Researcher: The target is a YggT family protein from Halanaerobiales, possibly just one domain of it.

Target sequence: MYALIRLIDLSFTIYTWILIARVISSWVSPPMHNSNVRKIMKFIYEVTEPVLAPIRRMLPTGNIGIDLSPLIAFIAINIIHNSLLRILRRLLLY

Starting minibinder: SHLEPIMAKTLIDLLKALAAGDIEKAIPHAKKLADVAEELVEEVPDNAPSPDSYFKALPTILMYKLIAAMAKKVLKRLEEIYAEMKASQ

Predicted complex (target, then binder):
């Protein structure tokens, strides 16, 4: 029972790390000539873009030229993570 | 903490101002977003009473640091746009 709660917590933590990597990579220029770096960046992109792309399409940020979708994704994931764990702990302790 | 709902509301207010094209109104929201995110960075260690707890809190600390950095980039860009608007009048 508590293994499910720990698995969910771990999964959200891992995704948060992947999002952090996505944001940092957009601010620095990873050496994409390296085959391993390209594979890692492709993985990060493919895991994060399904969340970021829908958010980006909804944003009125074209006039400032800054993509705010990672910021919104961070806040949304934090809220969902804390709310889901709170609900699950209440259900399992009753 | 009470700061997380404030951060979310401030983000919504910023997005509403950007959607309306109101650069002057967006600037204080971007500034407040950066300030609240920085305060949340400092708050996370206070809610982590052991060194092992700090390690588990690290991605949250980095997340708030990145939110603050992004809000500061937005603020700087908005101030540049506002100054250009005033210079052209």
């Amino acid at each position: 029972m508590y293994a499910l709660i720990r698995l969910i917590d771990l999964s959200f933590t891992i995704y948060t790390w992947i999002l952090i990597a996505r944001v940092i990579s957009s601010w620095v220029s990873p050496p994409m000539h390296n085959s391993n770096v390209r594979k890692i960046m492709k993985f990060i992109y493919e895991v994060t873009e399904p969340v970021l792309a829908p958010i980006r399409r909804m944003l009125p940020t074209g006039n400032i030229g800054i993509d705010l979708s990672p910021l919104i994704a961070f806040i949304a994931i934090n809220i969902i993570h804390n709310s889901l764990l709170r609900i699950l702990r209440r259900l399992l302790l009753y | 903490s009470h700061l997380e709902p404030i951060m979310a509301k401030t983000l919504i207010d910023l997005l509403k101002a950007l959607a309306a094209g109101d650069i002057e109104k967006a600037i204080p929201h971007a500034k407040k977003l950066a300030d609240v995110a920085e305060e949340l960075v400092e708050e996370v260690p206070d809610n982590a009473p052991s060194p092992d707890s700090y390690f588990k809190a690290l991605p949250t600390i980095l997340m708030y640091k990145l939110i603050a950095a992004m809000a500061k980039k937005v603020l700087k860009r908005l101030e540049e746009i506002y100054a250009e608007m005033k210079a052209s009048q």

The effect of every change is inferred from modelling, so structures and outcomes alike are computed rather than measured.

What is the expected outcome for the first candidate, D52E/L75H/Y82H?

Modeller: Binding is likely comparable, so the starting design stays. In a binder loop, the longer Glu52 forms a salt bridge to the target's Arg6 that Asp52 lacks. Positions 75 and 82, in helix 3, make no lasting target contact before or after. The new charge pair brings no net benefit in this combination.

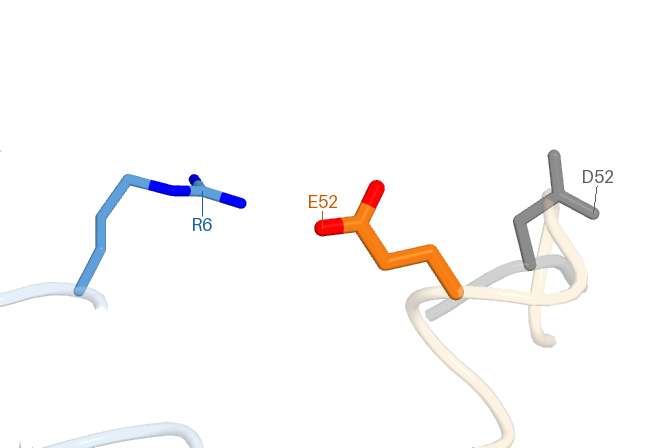
D52E near the target's Arg6, with the old binder laid onto the new pose, the old side chain gray, the new one orange and target residues blue. Throughout, dashed lines are the polar contacts of just the one model drawn; a bond that most other predictions lack is treated as absent in the text.

Researcher: Does E4Q/L18I reduce affinity for the target?

Modeller: No, it raises predicted affinity, and this becomes the best design so far. Both changes are in helix 1. Glu4 hydrogen-bonds to the target's Asn78, whereas the neutral Gln4 bonds to Asn82. Ile18 keeps leucine's contact with the target's Ile64 and adds a backbone hydrogen bond to Asn63. Either change could account for the gain.

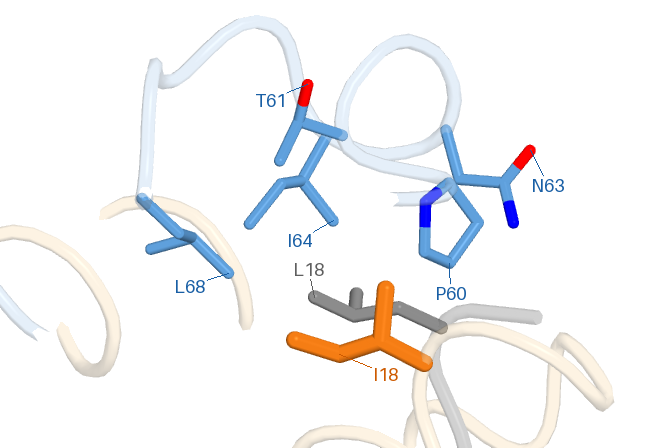
L18I beside the target's Pro60, Thr61, Asn63, Ile64 and Leu68.

Researcher: Is binding worse or better with L33M?

Modeller: Worse, by prediction, so Leu33 stays. From helix 2, it touches the target's Leu71 and Ile75, while methionine reaches only Leu71. The binder's Leu15 and Ile67 also lose hydrophobic contacts. The branched leucine may brace this cluster better than a flexible chain does.

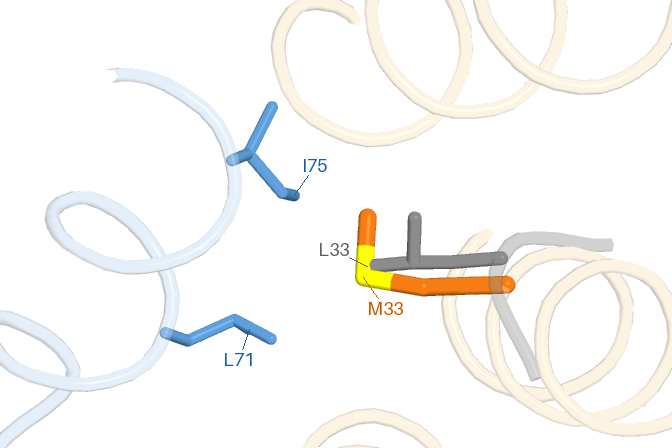
L33M with the target's Leu71 and Ile75.

Researcher: What would you expect from Q4H/M7H/L62I?

Modeller: Expect much weaker binding, so none is kept. In helix 1, His4 retains the hydrogen bond to the target's Asn82, but His7 gives up methionine's contact with Ile75. In helix 3, Ile62 meets the target's Trp17 and Ile20 just as leucine does. The binder's Tyr64 also loses its bond to Asn78. A polar ring facing Ile75 is a plausible cause, though it isn't tried alone.

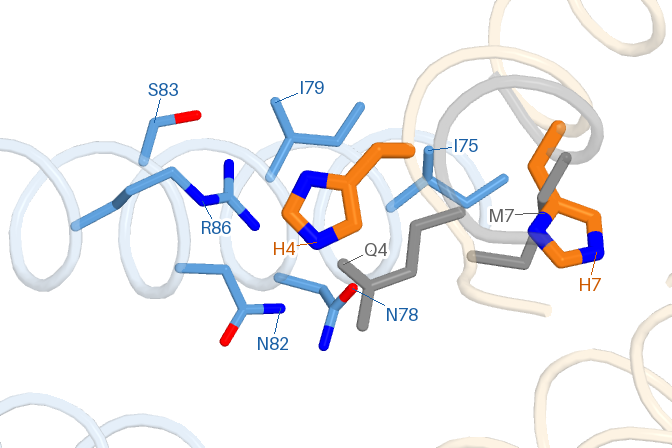
Q4H/M7H near the target's Ile75, Asn78, Ile79 and Asn82.

Researcher: Assess whether L66Y damages binding.

Modeller: It does in the prediction, and Leu66 stays. This helix 3 leucine nestles among the target's Ile20, Val23, Trp27 and Phe74. Tyrosine reaches Pro70 and Leu71 but leaves Ile20, and the binder's Ile18 and Leu33 lose contacts too. The larger ring probably fits this hydrophobic patch poorly and shifts the binder.

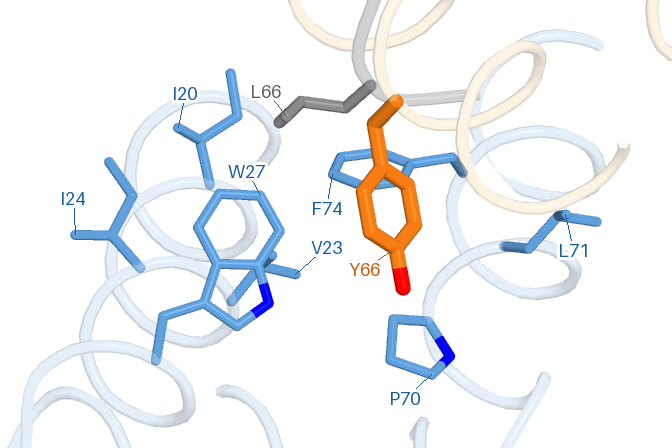
L66Y among the target's Ile20, Val23, Trp27, Pro70, Leu71 and Phe74.

Researcher: How does M70F/K73V/R77Q compare with the best design so far?

Modeller: It probably underperforms by a wide margin, and is dropped. All three positions are in helix 3. Met70 lies against the target's Trp27, Pro70, Leu71 and Phe74, and Lys73 against Trp27. Arg77 rests on the target's Ile64 and Ile66 and hydrogen-bonds to the Ile64 backbone. The candidate can't be placed reliably, so its new contacts are unknown and no one change can be blamed.

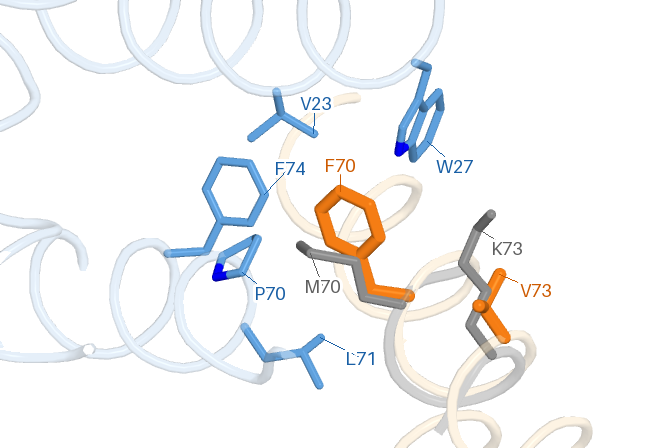
M70F/K73V with the target's Val23, Trp27, Pro70, Leu71 and Phe74.

Researcher: What is the expected outcome of F55W/V74K?

Modeller: Binding is likely far weaker, so both helix 3 changes are discarded. Phe55 contacts the target's Leu10 and Thr13, whereas tryptophan only grazes Thr13. Val74 merely brushes the target, while Lys74 gains a salt bridge to its Asp67 and a hydrogen bond to its Ile64 backbone. Meanwhile, the binder's Ile18 loses its bond to Asn63. The new polar contacts apparently cannot offset the disturbed fit.

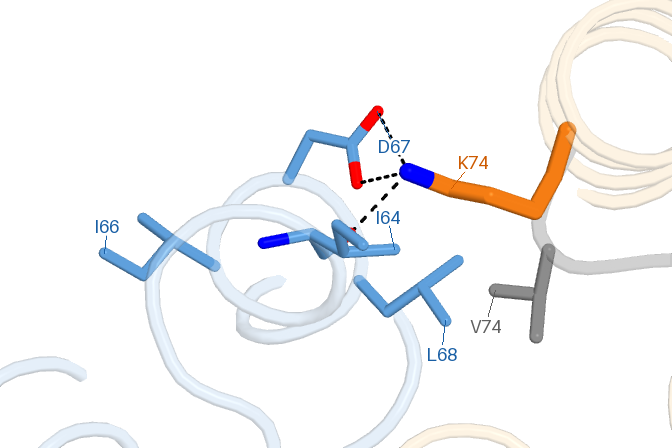
V74K beside the target's Ile64, Ile66, Asp67 and Leu68.

Researcher: Does M70K reduce affinity?

Modeller: Yes, predicted affinity falls sharply, so Met70 stays. Lysine touches the target's Ile66 and Leu71 but abandons Trp27, Pro70 and Phe74. In helix 1, the binder's Gln4 and Leu11 also lose contacts. Lysine is long and flexible like methionine, so the likely problem is its charge, which is costly to bury among nonpolar residues.

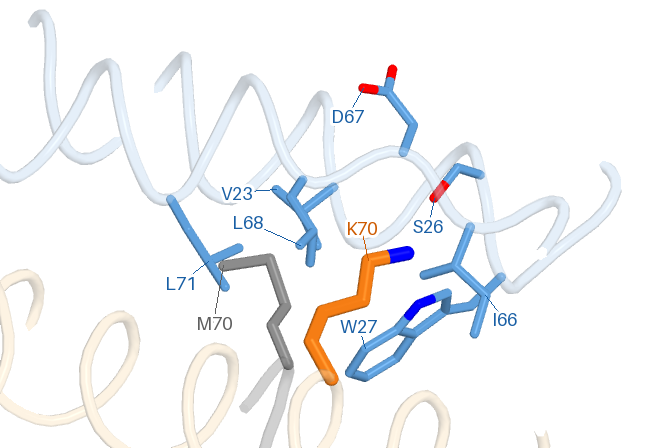
M70K near the target's Val23, Trp27, Ile66, Leu68 and Leu71.

Researcher: Is binding worse or better with A69M?

Modeller: Neither: it is predicted to be about the same, and Ala69 remains. Both side chains touch only the target's Trp27 from helix 3. There seems to be room for methionine, but its extra length finds no new partner.

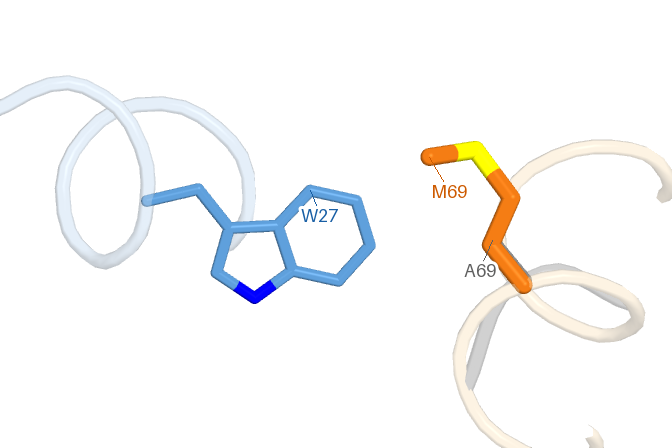
A69M next to the target's Trp27.

Researcher: What would you expect from A19L?

Modeller: Expect stronger binding, probably, making this the best design so far. In helix 1, Ala19 touches only Pro60 in a target loop. Leucine keeps that contact and extends to the target's Leu59, while the binder's Ile18 picks up Thr61. The larger side chain likely covers nonpolar loop surface that alanine leaves open.

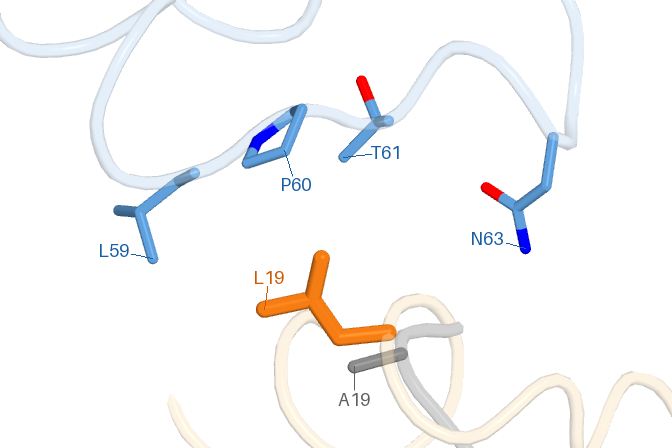
A19L beside the target's Leu59, Pro60, Thr61 and Asn63.

Researcher: Assess whether L11N damages binding.

Modeller: It does; predicted binding suffers, and Leu11 stays. From helix 1, leucine spans the target's Leu71, Ile72 and Ile75, but asparagine retains only Ile75. The two are similar in size, which suggests the trouble is an amide facing side chains that offer no hydrogen bonds.

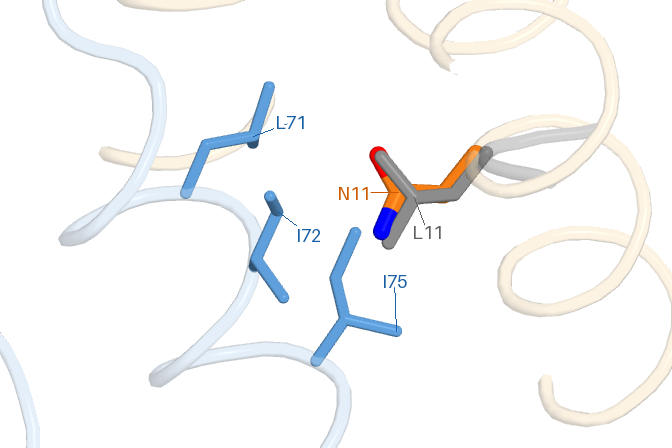
L11N with the target's Leu71, Ile72 and Ile75.

Researcher: How does Q4L/M70F/V74M compare with the best design so far?

Modeller: It probably falls well short, and isn't carried forward. Gln4 now hydrogen-bonds to the target's Asn78 and Asn82, which a leucine side chain cannot do. Phe70 keeps the target's Trp27, Pro70 and Leu71 but trades Phe74 for Ile66 and Leu68. At binder position 74, methionine touches Leu68 where valine touches Ile66. Lost hydrogen bonds and crowding along helix 3 could both contribute.

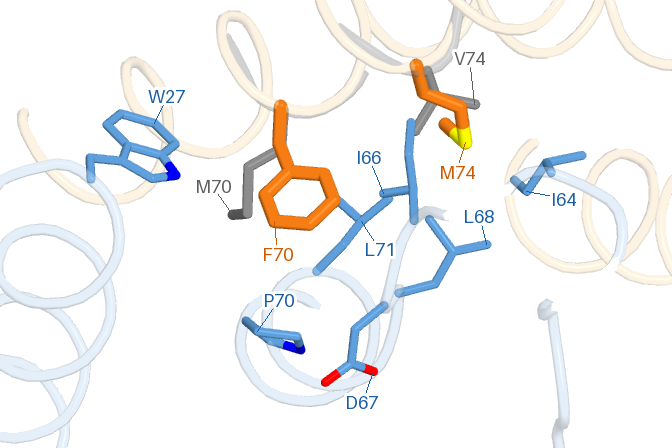
M70F/V74M near the target's Trp27, Ile66, Leu68, Pro70 and Leu71.

Researcher: What is the expected outcome of I27V/P45K/P59S?

Modeller: Binding is likely improved, and this becomes the best design so far. Positions 27 and 45, in helix 2, have no persistent target contact either way. In helix 3, Ser59 touches the target's Trp17 as proline does. Nearby, the binder's Phe55 gains a contact with Ile14 and a backbone hydrogen bond to Trp17. Replacing proline may let the helix settle differently, but the contacts don't reveal which change matters.

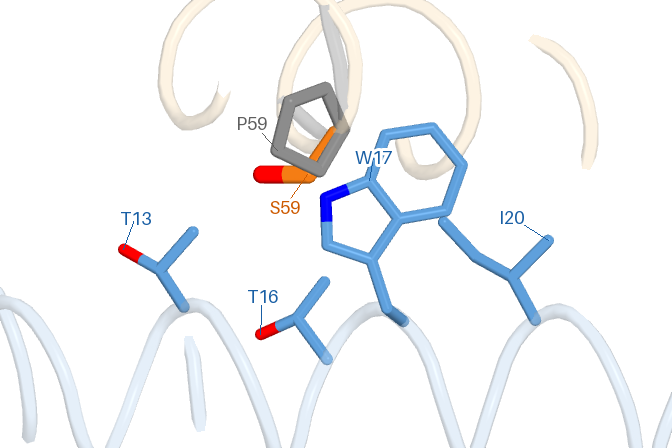
P59S beside the target's Thr13, Thr16, Trp17 and Ile20.

Researcher: Does I23K/L33Y reduce affinity?

Modeller: Yes, it is predicted to reduce it greatly, so neither helix 2 change is kept. Ile23 only skims the target's Ile64, and Leu33 contacts Leu71. The candidate has no dependable bound arrangement to inspect. A bulky tyrosine might crowd the cluster around Leu71, but the new lysine could also be responsible.

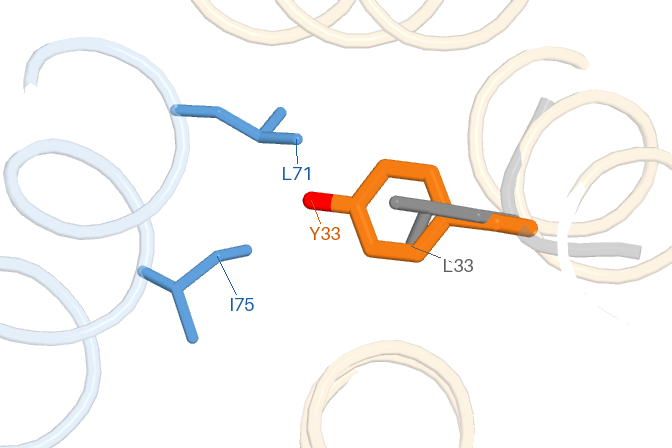
L33Y with the target's Leu71 and Ile75.

Researcher: Is binding worse or better with L11Y/M63D/I67E?

Modeller: Far worse in the prediction, so the candidate is set aside. Leu11 covers the target's Leu71, Ile72 and Ile75. From helix 3, Met63 meets the target's Thr16, Phe74 and Asn78, and Ile67 meets Leu71, Phe74 and Ile75. Where the altered binder would sit is uncertain. Acids and a larger ring probably suit this largely oily surface badly, though their effects can't be separated.

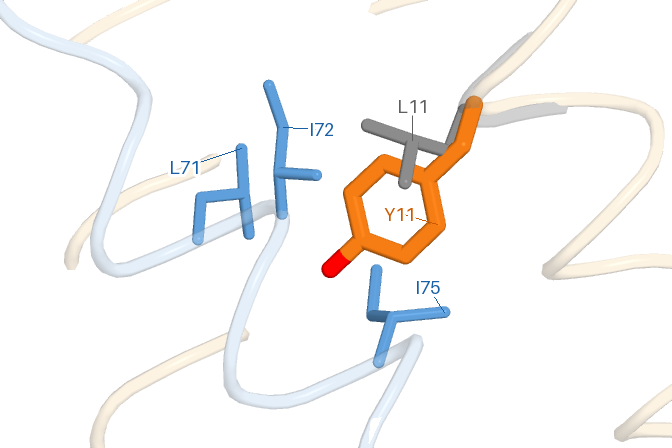
L11Y near the target's Leu71, Ile72 and Ile75, with the candidate laid onto the earlier design's pose.

Researcher: What would you expect from L15I/F55L/K73W?

Modeller: Expect weaker binding, so these are dropped. In helix 1, Ile15 keeps the target's Ile72 and adds Leu59. However, Leu55 makes only glancing contact where Phe55 lies against the target's Thr13, Ile14 and Trp17, and the backbone hydrogen bond disappears. Trp73 touches the target's Ile66 instead of Trp27. The losses at the two target tryptophans may outweigh the gains.

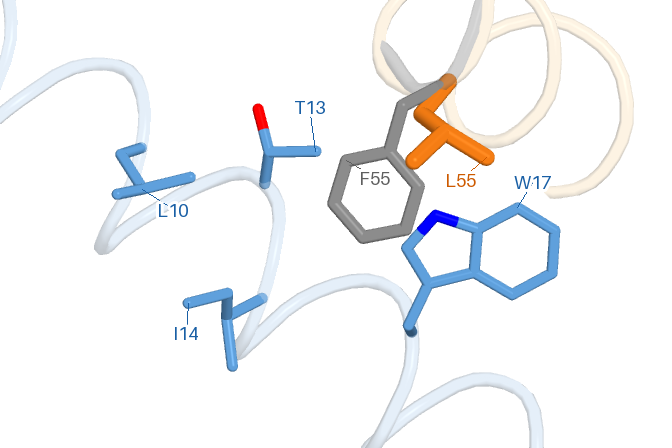
F55L with the target's Leu10, Thr13, Ile14 and Trp17.

Researcher: Assess whether S59V/L66W damages binding.

Modeller: It does, severely by prediction, and neither is kept. Val59 adds the target's Thr13 and Thr16 to serine's contact with Trp17. Trp66 gains the target's Ile24 but loses Ile20 and Phe74. The binder's Phe55 also loses its bond to Trp17, and Leu58 parts from that ring. As with tyrosine, a large ring at position 66 probably fits poorly, although valine may share the blame.

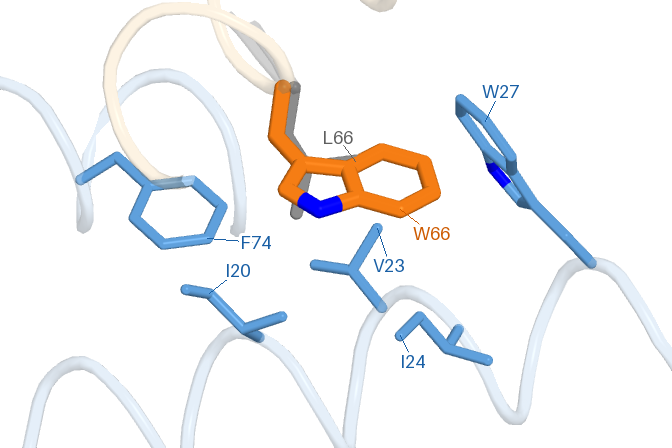
L66W among the target's Ile20, Val23, Ile24, Trp27 and Phe74.

Researcher: Which design is best overall?

Modeller: The one carrying E4Q/L18I/A19L/I27V/P45K/P59S. It is predicted to bind far better than the starting design, and its interface is modelled with confidence.

Final sequence: SHLQPIMAKTLIDLLKAILAGDIEKAVPHAKKLADVAEELVEEVKDNAPSPDSYFKALSTILMYKLIAAMAKKVLKRLEEIYAEMKASQ

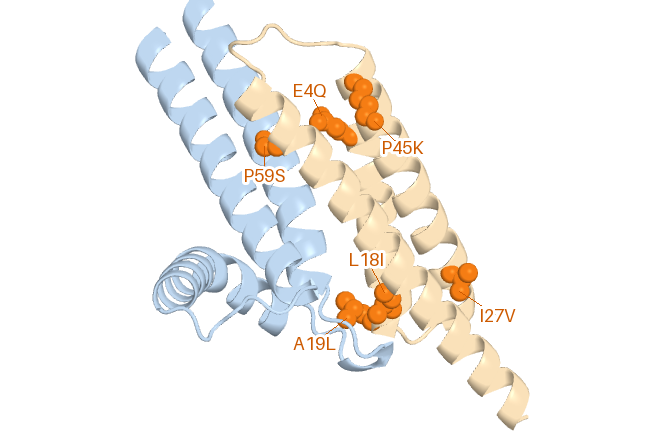
The whole final complex, with the target pale blue, the binder pale orange and side chains that differ from the start as orange spheres.

Researcher: What does this target want from a binder?

Modeller: The predictions favor a hydrophobic center made of medium-sized, nonaromatic side chains. The binder's Leu11, Leu33 and Ile67 gather around the target's Leu71, with Met7 beside Ile75. Its Met63, Leu66 and Met70 surround the target's Phe74, the latter two also reaching Trp27. Single changes give the clearest support for leucine at 11, 33 and 66 and methionine at 70.

Toward the edges, they favor leucine at binder position 19 against the target's Leu59 and Pro60, with Ile18 and Arg77 flanking Ile64. They also favor Phe55 and a small residue at 59 beside the target's Trp17, and a hydrogen-bonding Gln4 facing Asn78 and Asn82. Apart from Leu19, these preferences rest on combined changes and are less certain.

They argue against polar or charged groups in the center and large rings at binder position 66. Extra bulk at 69 brings no predicted gain, and neither does any candidate whose changed residues form a new salt bridge.